Scientist: The target is bacterial alkylmercury lyase, with this sequence: MESDLDVTYATIMQEIVATGVAPHYAELAPRLGISPNEALNRIESILAITPGWMHPGTDYIASFPPFNNQPTAYRITVRGEQRWFAQCGFEALACSWMFPGEIVDINAPCLLGDDSLHLKMKDGELVLVDPETIVGYTRSRLGMEEPDQPFR

The starting minibinder is: MKKTIEDVFEIAEETKEEREKELKEKYGDSEYLFGIFIFMSDNGNIIAMIGAIQIPEDAKDKNEPTGLSNITLEYDPDEDEPVRAVIFEDFR

Predicted complex (target, then binder):
């Protein structure tokens, strides 16, 4: 069963992926066939758990994870276009799931030390890792699996 | 019943509790700042990231972390078990 929040989330995210910006609730409402007030309430419910936030006083989306509507140091490039920004380092990694089938270039500051992180990912998988970045990924069903056999 | 973003958020909160215990056992009783992030991909799968930042006790500014951890779980909403799990850790 598809929930109202899940449908609303997907609609907003599709707009961000296509354009680099999240819609205002009044623009979203007719796309979903709902009132503007219901669209706003759904956005607030989504942002409470993802989590994100709106600009105070205007109800424009400011952060819709993994994306930020304003430039940050976490730059996301797809097909040679640097149009998206992540809010933080973990969200920058999550951006690779948002562009199915595409190679996603991630340029971010490293939280530890002064270096920069340069990654290429596709559908949640590392494709290329910059030497300044050491990332140990477990590709099993759970990264906490037993030493001799992963959960699947 | 299909999992929703709210269902996966509840799972992520349980995972965070288990993860905090594991990090303290492995890397010390330091303060850990956790964040849970929920995303849905275009194919309808729901992704939870459970991230943690280790803060040393004598840090003057919590912007100076000594460790990072992330567990990423990807769920097909129609399945009980995650279809993928990834762990990233970087501790000094």
């Amino acid at each position: 069963m598809e929930s109202d929040l899940d449908v609303t989330y997907a609609t907003i995210m599709q707009e961000i992926v296509a354009t680099g910006v999240a819609p205002h609730y009044a623009e979203l409402a007719p796309r979903l066939g709902i009132s503007p007030n219901e669209a706003l309430n759904r956005i607030e419910s989504i942002l409470a758990i993802t989590p994100g936030w709106m600009h105070p006083g205007t109800d424009y989306i400011a952060s819709f994870p993994p994306f930020n509507n304003q430039p940050t140091a976490y730059r996301i490039t797809v097909r040679g276009e640097q149009r998206w920004f992540a809010q933080c380092g973990f969200e920058a990694l999550a951006c690779s799931w948002m562009f199915p089938g595409e190679i996603v270039d991630i340029n971010a500051p490293c939280l530890l030390g002064d270096d920069s992180l340069h990654l290429k990912m596709k559908d949640g998988e590392l494709v290329l890792v910059d030497p300044e970045t050491i990332v140990g990924y477990t590709r099993s069903r759970l990264g906490m699996e037993e030493p001799d056999q992963p959960f699947r | 019943m299909k999992k929703t973003i709210e269902d996966v958020f509840e799972i992520a909160e349980e995972t965070k509790e288990e993860r905090e215990k594991e990090l303290k056992e492995k890397y010390g009783d330091s303060e850990y700042l956790f964040g849970i992030f929920i995303f849905m991909s275009d194919n309808g799968n729901i992704i939870a990231m459970i991230g943690a930042i280790q803060i040393p006790e004598d840090a003057k500014d919590k912007n100076e972390p000594t460790g990072l951890s992330n567990i990423t779980l990807e769920y097909d909403p129609d399945e009980d078990e995650p279809v993928r799990a990834v762990i990233f850790e970087d501790f000094r």

Every structure and binding outcome here is computed rather than measured.

What does I38G/S69F do? Binder I38 shares a backbone hydrogen bond with target T50, and S69 grazes target F90.

Colleague: Predicted binding is sharply reduced, and no reliable pose emerges. Glycine may loosen the first strand, or phenylalanine may crowd the interface. The starting design remains the template.

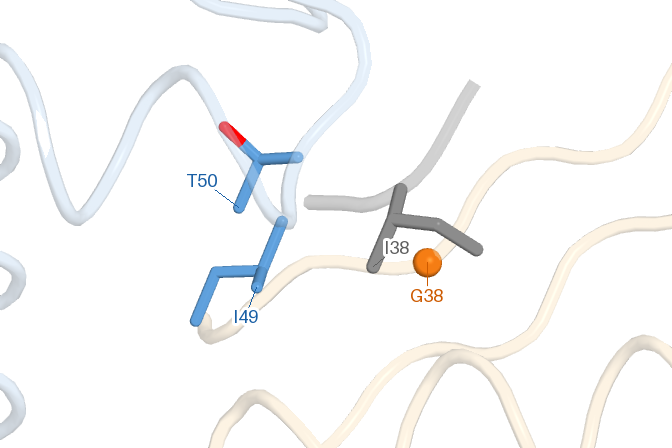
Binder I38G beside target I49 and T50, with the old side chain gray, the new orange and target residues blue. In every panel, a dashed line is a polar contact in that particular model; a bond that most other predictions lack is treated as absent in the text.

Scientist: And I38L/F88W? Binder F88, on the fourth strand, lightly contacts target Y137.

Colleague: Again predicted binding is greatly reduced, without a dependable pose. Leucine may support the strand less well than beta-branched isoleucine, or tryptophan may be too large.

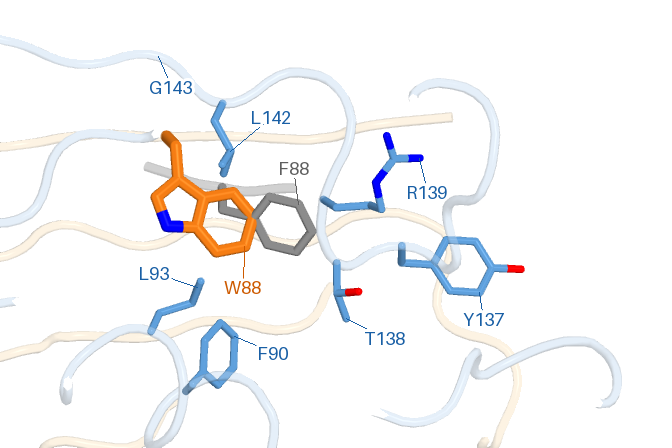
Binder F88W near target F90, L93, Y137 and T138.

Scientist: What about M40V/F88W? Binder M40 rests against target D6, Y9 and A10, and its backbone hydrogen-bonds to Y9.

Colleague: This candidate shows much reduced predicted binding and no trustworthy pose. F88W is a recurring suspect, but valine's shorter reach could also matter.

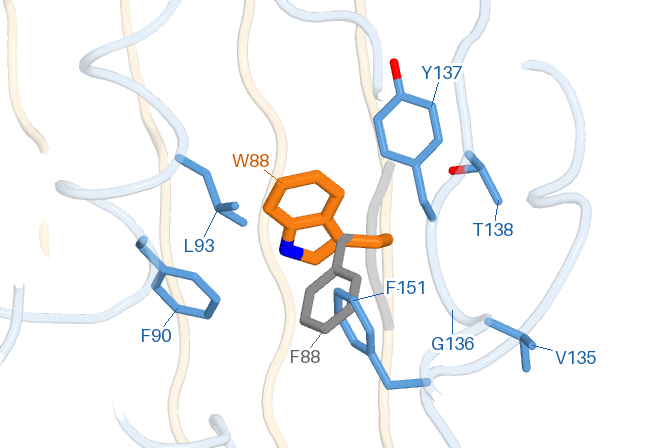
Binder F88W among target F90, Y137 and F151.

Scientist: How does E6Y/N70L fare? Binder E6, in the first helix, contacts target L5, while N70, on the third strand, meets target F90.

Colleague: Predicted binding is reduced. The pose shifts, with L70 still on target F90 and Y6 only brushing target I49. Binder F37 also leaves target P51, so lost packing may contribute.

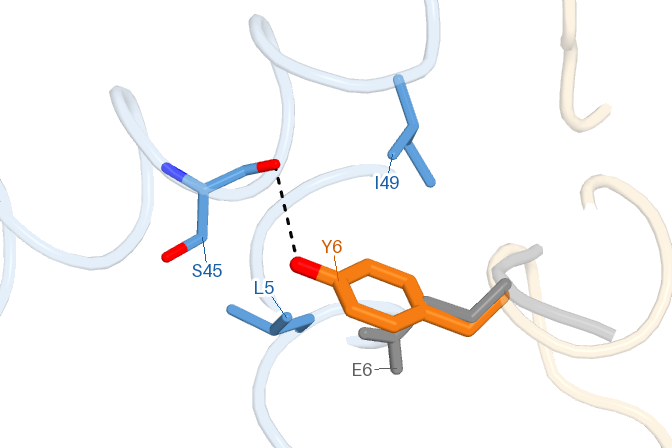
Binder E6Y near target L5, S45 and I49.

Scientist: What happens with I5L/D42M? Binder I5 lies against target L5, D6 and I49, and loop residue D42 touches target P100.

Colleague: Predicted binding is improved, and this becomes the template. Binder L5 keeps a backbone hydrogen bond to target D6 and contacts target D6 and Y9. M42 reaches target M13, Q14, V17, M98 and P100. Better nonpolar packing is plausible, though neither substitution can be credited alone.

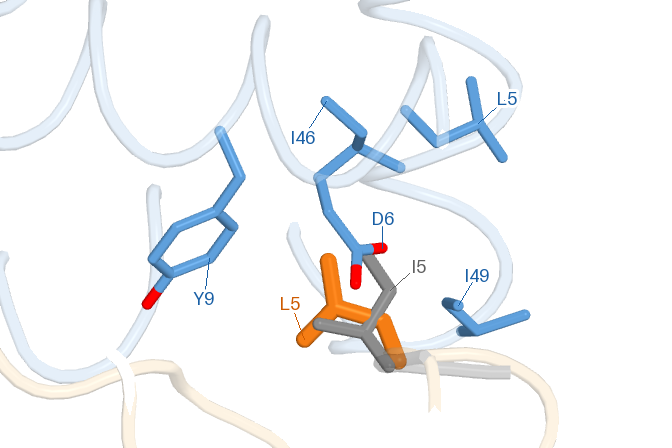
Binder I5L among target L5, D6, Y9 and I49.

Scientist: And F39A/M40Y? Binder F39 covers target P66, A94, W97 and M98, while M40 meets target D6 and Y9.

Colleague: The pair reduces predicted binding. In a shifted pose, A39 makes only faint contacts, and Y40 holds target Y9 but loses D6. Removing one ring while adding another next door may unsettle the strand's fit.

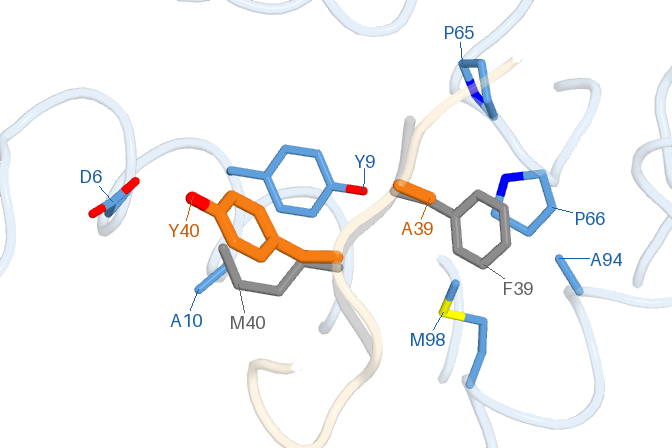
Binder F39A/M40Y near target D6, Y9, P66 and M98.

Scientist: What of M49L/E89G? Binder M49, on the second strand, spans target F90, L93, A94 and W97; E89 skims target Q149.

Colleague: Predicted binding is essentially unchanged, so the template stays. The pose moves, L49 retains only target F90, and G89 has no lasting contact. The contacts don't explain this tolerance.

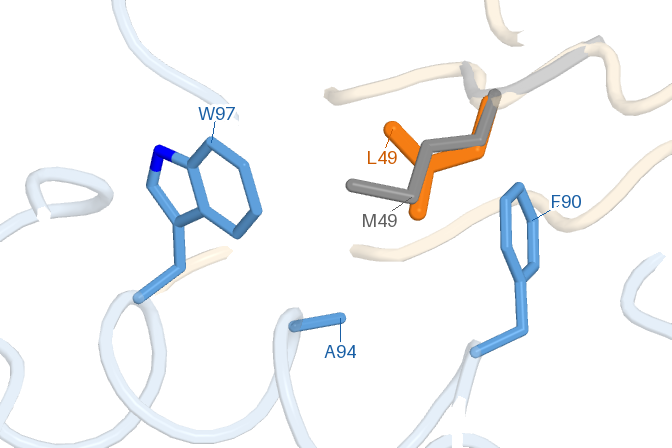
Binder M49L near target F90, A94 and W97, with the old binder overlaid on the new pose.

Scientist: How about F39L/M42D? Both binder residues currently touch target M98 and its neighbors.

Colleague: That leaves predicted binding about level. L39 contacts target P65, P66 and M98, while D42 keeps only target P100. Either leucine compensates, or M42 matters less than its contacts suggest. Neither substitution is kept.

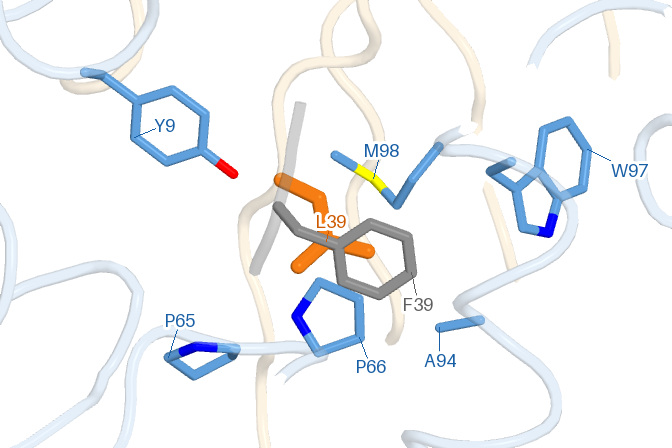
Binder F39L among target P65, P66, W97 and M98.

Scientist: And M40W/E89S, changing the binder residues against target D6 and Y9 and near target Q149?

Colleague: Predicted binding is severely reduced, with no reliable pose. Tryptophan may be too bulky beside that target helix, although E89S could contribute.

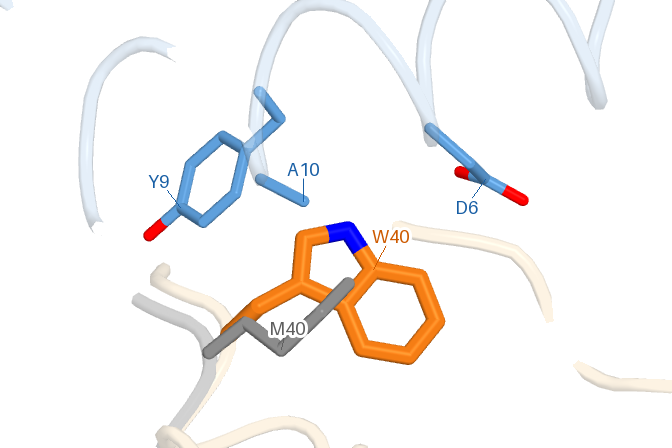
Binder M40W beside target D6, Y9 and A10.

Scientist: What does M49I/V86I do? Binder M49 covers the target patch from F90 to W97, and V86 touches target T138.

Colleague: There is little change in predicted binding, and the template stands. The binder shifts, I49 keeps only target F90, and I86 has no steady partner. Binder R84 loses its salt bridge to target E125, suggesting that pairing is dispensable here.

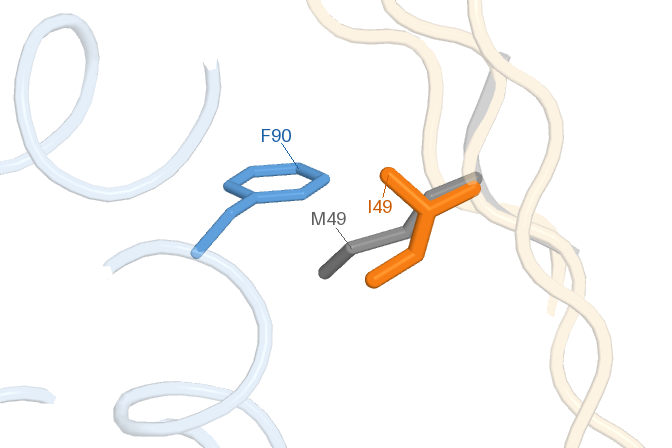
Binder M49I beside target F90, with the old binder superimposed on the new pose.

Scientist: And I38S/M42F? Binder I38 pairs with the backbone of target T50, while M42 stretches from target M13 to P100.

Colleague: Predicted binding is strongly reduced. S38 hydrogen-bonds to target E91, binder F39 takes over the T50 pairing, and F42 touches only target M98 and P100. The strand appears to slip out of register, perhaps because isoleucine helps position it.

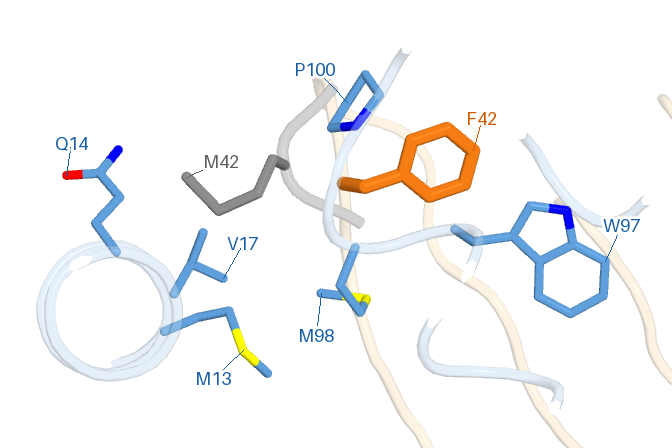
Binder M42F near target M13, V17, M98 and P100.

Scientist: What about E6D/L68F? Binder E6 touches target L5, and L68 sits against target F90, L111 and L112.

Colleague: The result is greatly reduced predicted binding. F68 keeps the same partners, binder D6 merely grazes target I49, and binder T4 leaves target S3. The helix may sit less well, but the contacts hardly explain so large an effect.

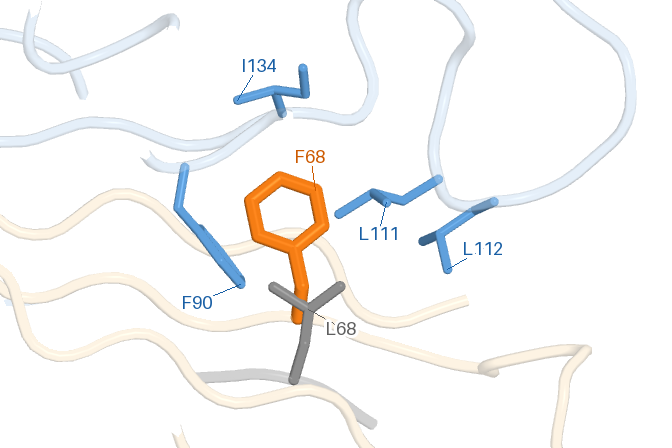
Binder L68F among target F90, L111 and L112.

Scientist: And A52G/R92K? Binder A52 brushes target F90; R92, at the chain's end, has no persistent contact.

Colleague: Predicted binding is practically unchanged, and neither is carried forward. The pose shifts, but neither new residue holds the target, so both positions are probably peripheral.

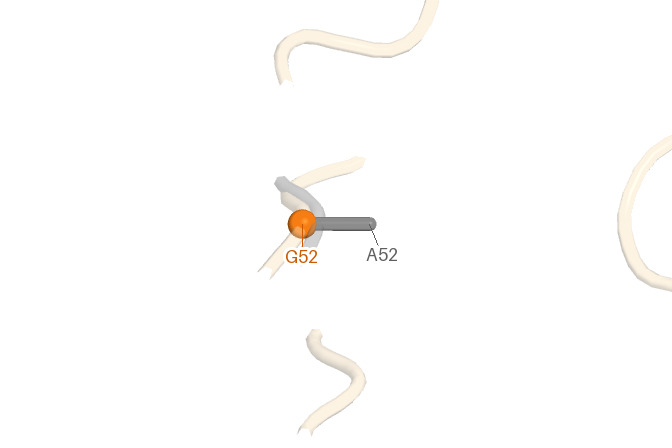
Binder A52G, with the old binder overlaid on the new pose and no target residue close enough to draw.

Scientist: How does N70I/A85K fare? Binder N70 meets target F90, and A85, on the fourth strand, just reaches target E145.

Colleague: This candidate improves predicted binding and becomes the template. I70 contacts target F90 and L93, and K85 forms a salt bridge with target E125. As the pose shifts, binder M42 gains a backbone hydrogen bond with target W97. Nonpolar packing and charge pairing may both help.

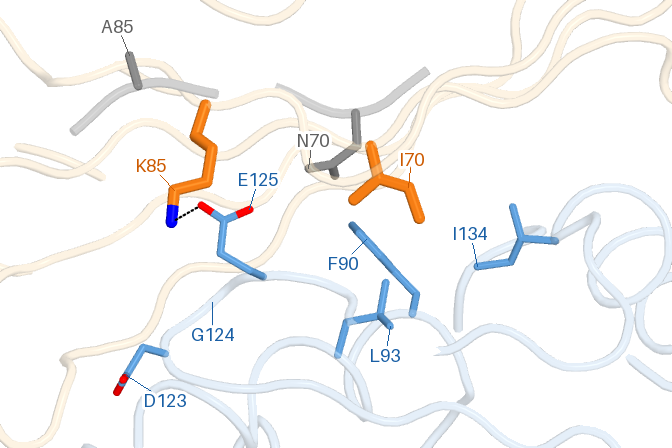
Binder N70I/A85K near target F90, L93 and E125, with the old binder laid onto the new pose.

Scientist: What about F37R/F39A? Binder F37 contacts target F90, E91 and A94; F39 contacts target A94, W97 and M98.

Colleague: Predicted binding stays roughly the same, so the template is retained. A39 makes little contact, but R37 forms a salt bridge with target E91, and the shifted binder's A59 and K62 hydrogen-bond to target T138. These gains may offset the lost aromatic packing.

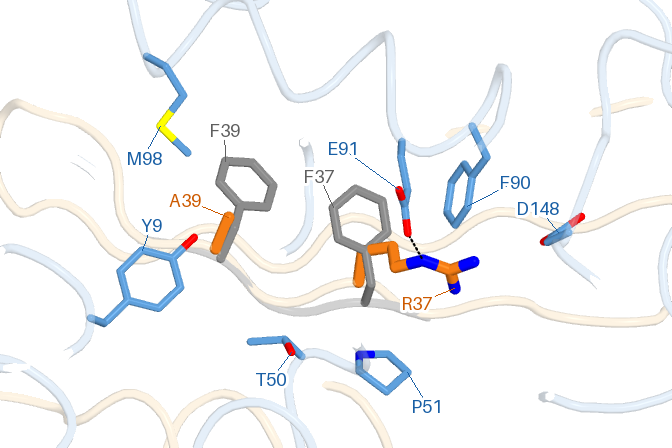
Binder F37R/F39A near target P51, F90, E91 and M98.

Scientist: And T4N/M49V? Binder T4 touches target S3, while M49 still spans target F90, L93, A94 and W97.

Colleague: Here predicted binding is sharply reduced. N4 keeps target S3, but V49 scarcely reaches target F90, and binder I70 loses target L93 as the pose moves. Valine may be too short where leucine and isoleucine suffice in an earlier template, though T4N cannot be excluded.

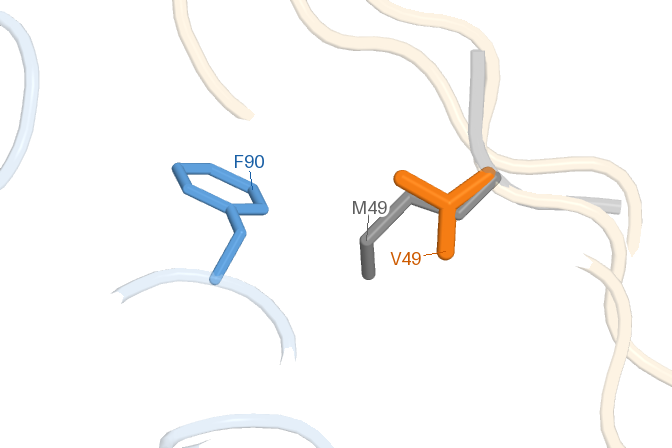
Binder M49V beside target F90, with the old binder overlaid on the new pose.

Scientist: What does F37I/L68K do? Binder F37 lies on target F90, E91 and A94, and L68 now touches target I134 and F151.

Colleague: Predicted binding is improved, making this the template. I37 keeps target F90 and E91, and K68 rests against target Y137, although contacts with target P150 and F151 disappear. Isoleucine may favor the strand, and lysine's long stem may suit the tyrosine ring; their contributions aren't separated.

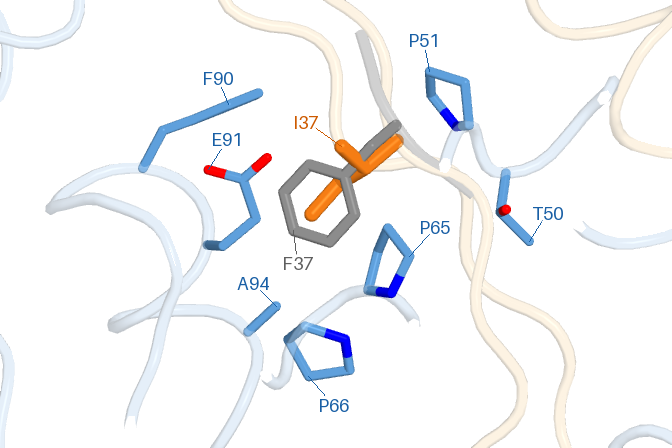
Binder F37I near target P51, F90, E91 and A94.

Scientist: And G51A/T72I? Binder G51 grazes target F90, and T72 lies against target W97.

Colleague: Together they reduce predicted binding. A51 settles on target F90 and I72 keeps target W97, but the pose shifts and binder M49 loses target L93. The added bulk may displace the sheet, despite new contacts elsewhere.

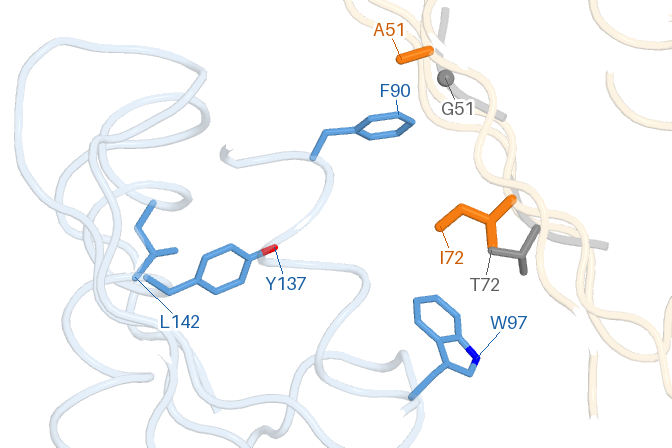
Binder G51A/T72I near target F90, W97 and Y137.

Scientist: Which candidate ranks best overall?

Colleague: The one carrying I5L/F37I/D42M/L68K/N70I/A85K, with a confidently modelled interface and predicted binding greatly improved over the start. Its sequence is: MKKTLEDVFEIAEETKEEREKELKEKYGDSEYLFGIIIFMSMNGNIIAMIGAIQIPEDAKDKNEPTGKSIITLEYDPDEDEPVRKVIFEDFR

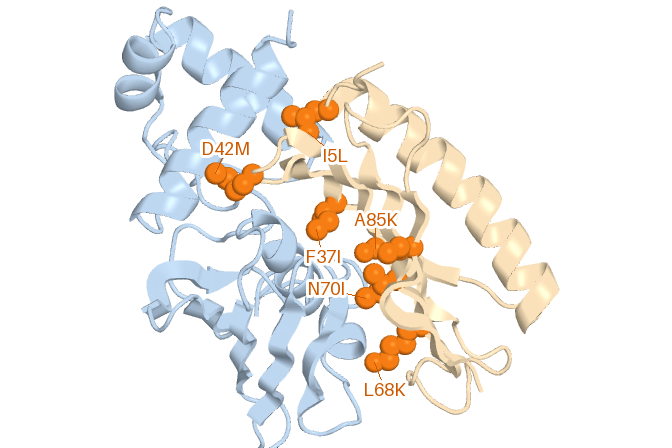
The whole final complex, with the target pale blue, the binder pale orange and side chains differing from the start as orange spheres.

Scientist: What does this target want from a binder?

Colleague: The predictions favor a first strand held in register, with backbone hydrogen bonds from binder I38 to target T50, M40 to target Y9, and the adjoining M42 to target W97. Alongside it, binder L5 and E6 seat the helix against the target's L5, D6 and Y9.

They also favor nonpolar side chains across the target helix from F90 to M98, supplied by binder I37, F39, M49 and I70, with lysines at binder 68 and 85 facing target Y137 and E125. Binder positions 37, 39 and 42 tolerate some variety, and 49 accepts leucine or isoleucine.

The predictions argue against replacing binder I38, M40 or E6, shrinking 49 to valine, placing tryptophan at 88, or enlarging 51 and 72 together. Because every substitution comes paired with another, these preferences for individual positions remain inferences.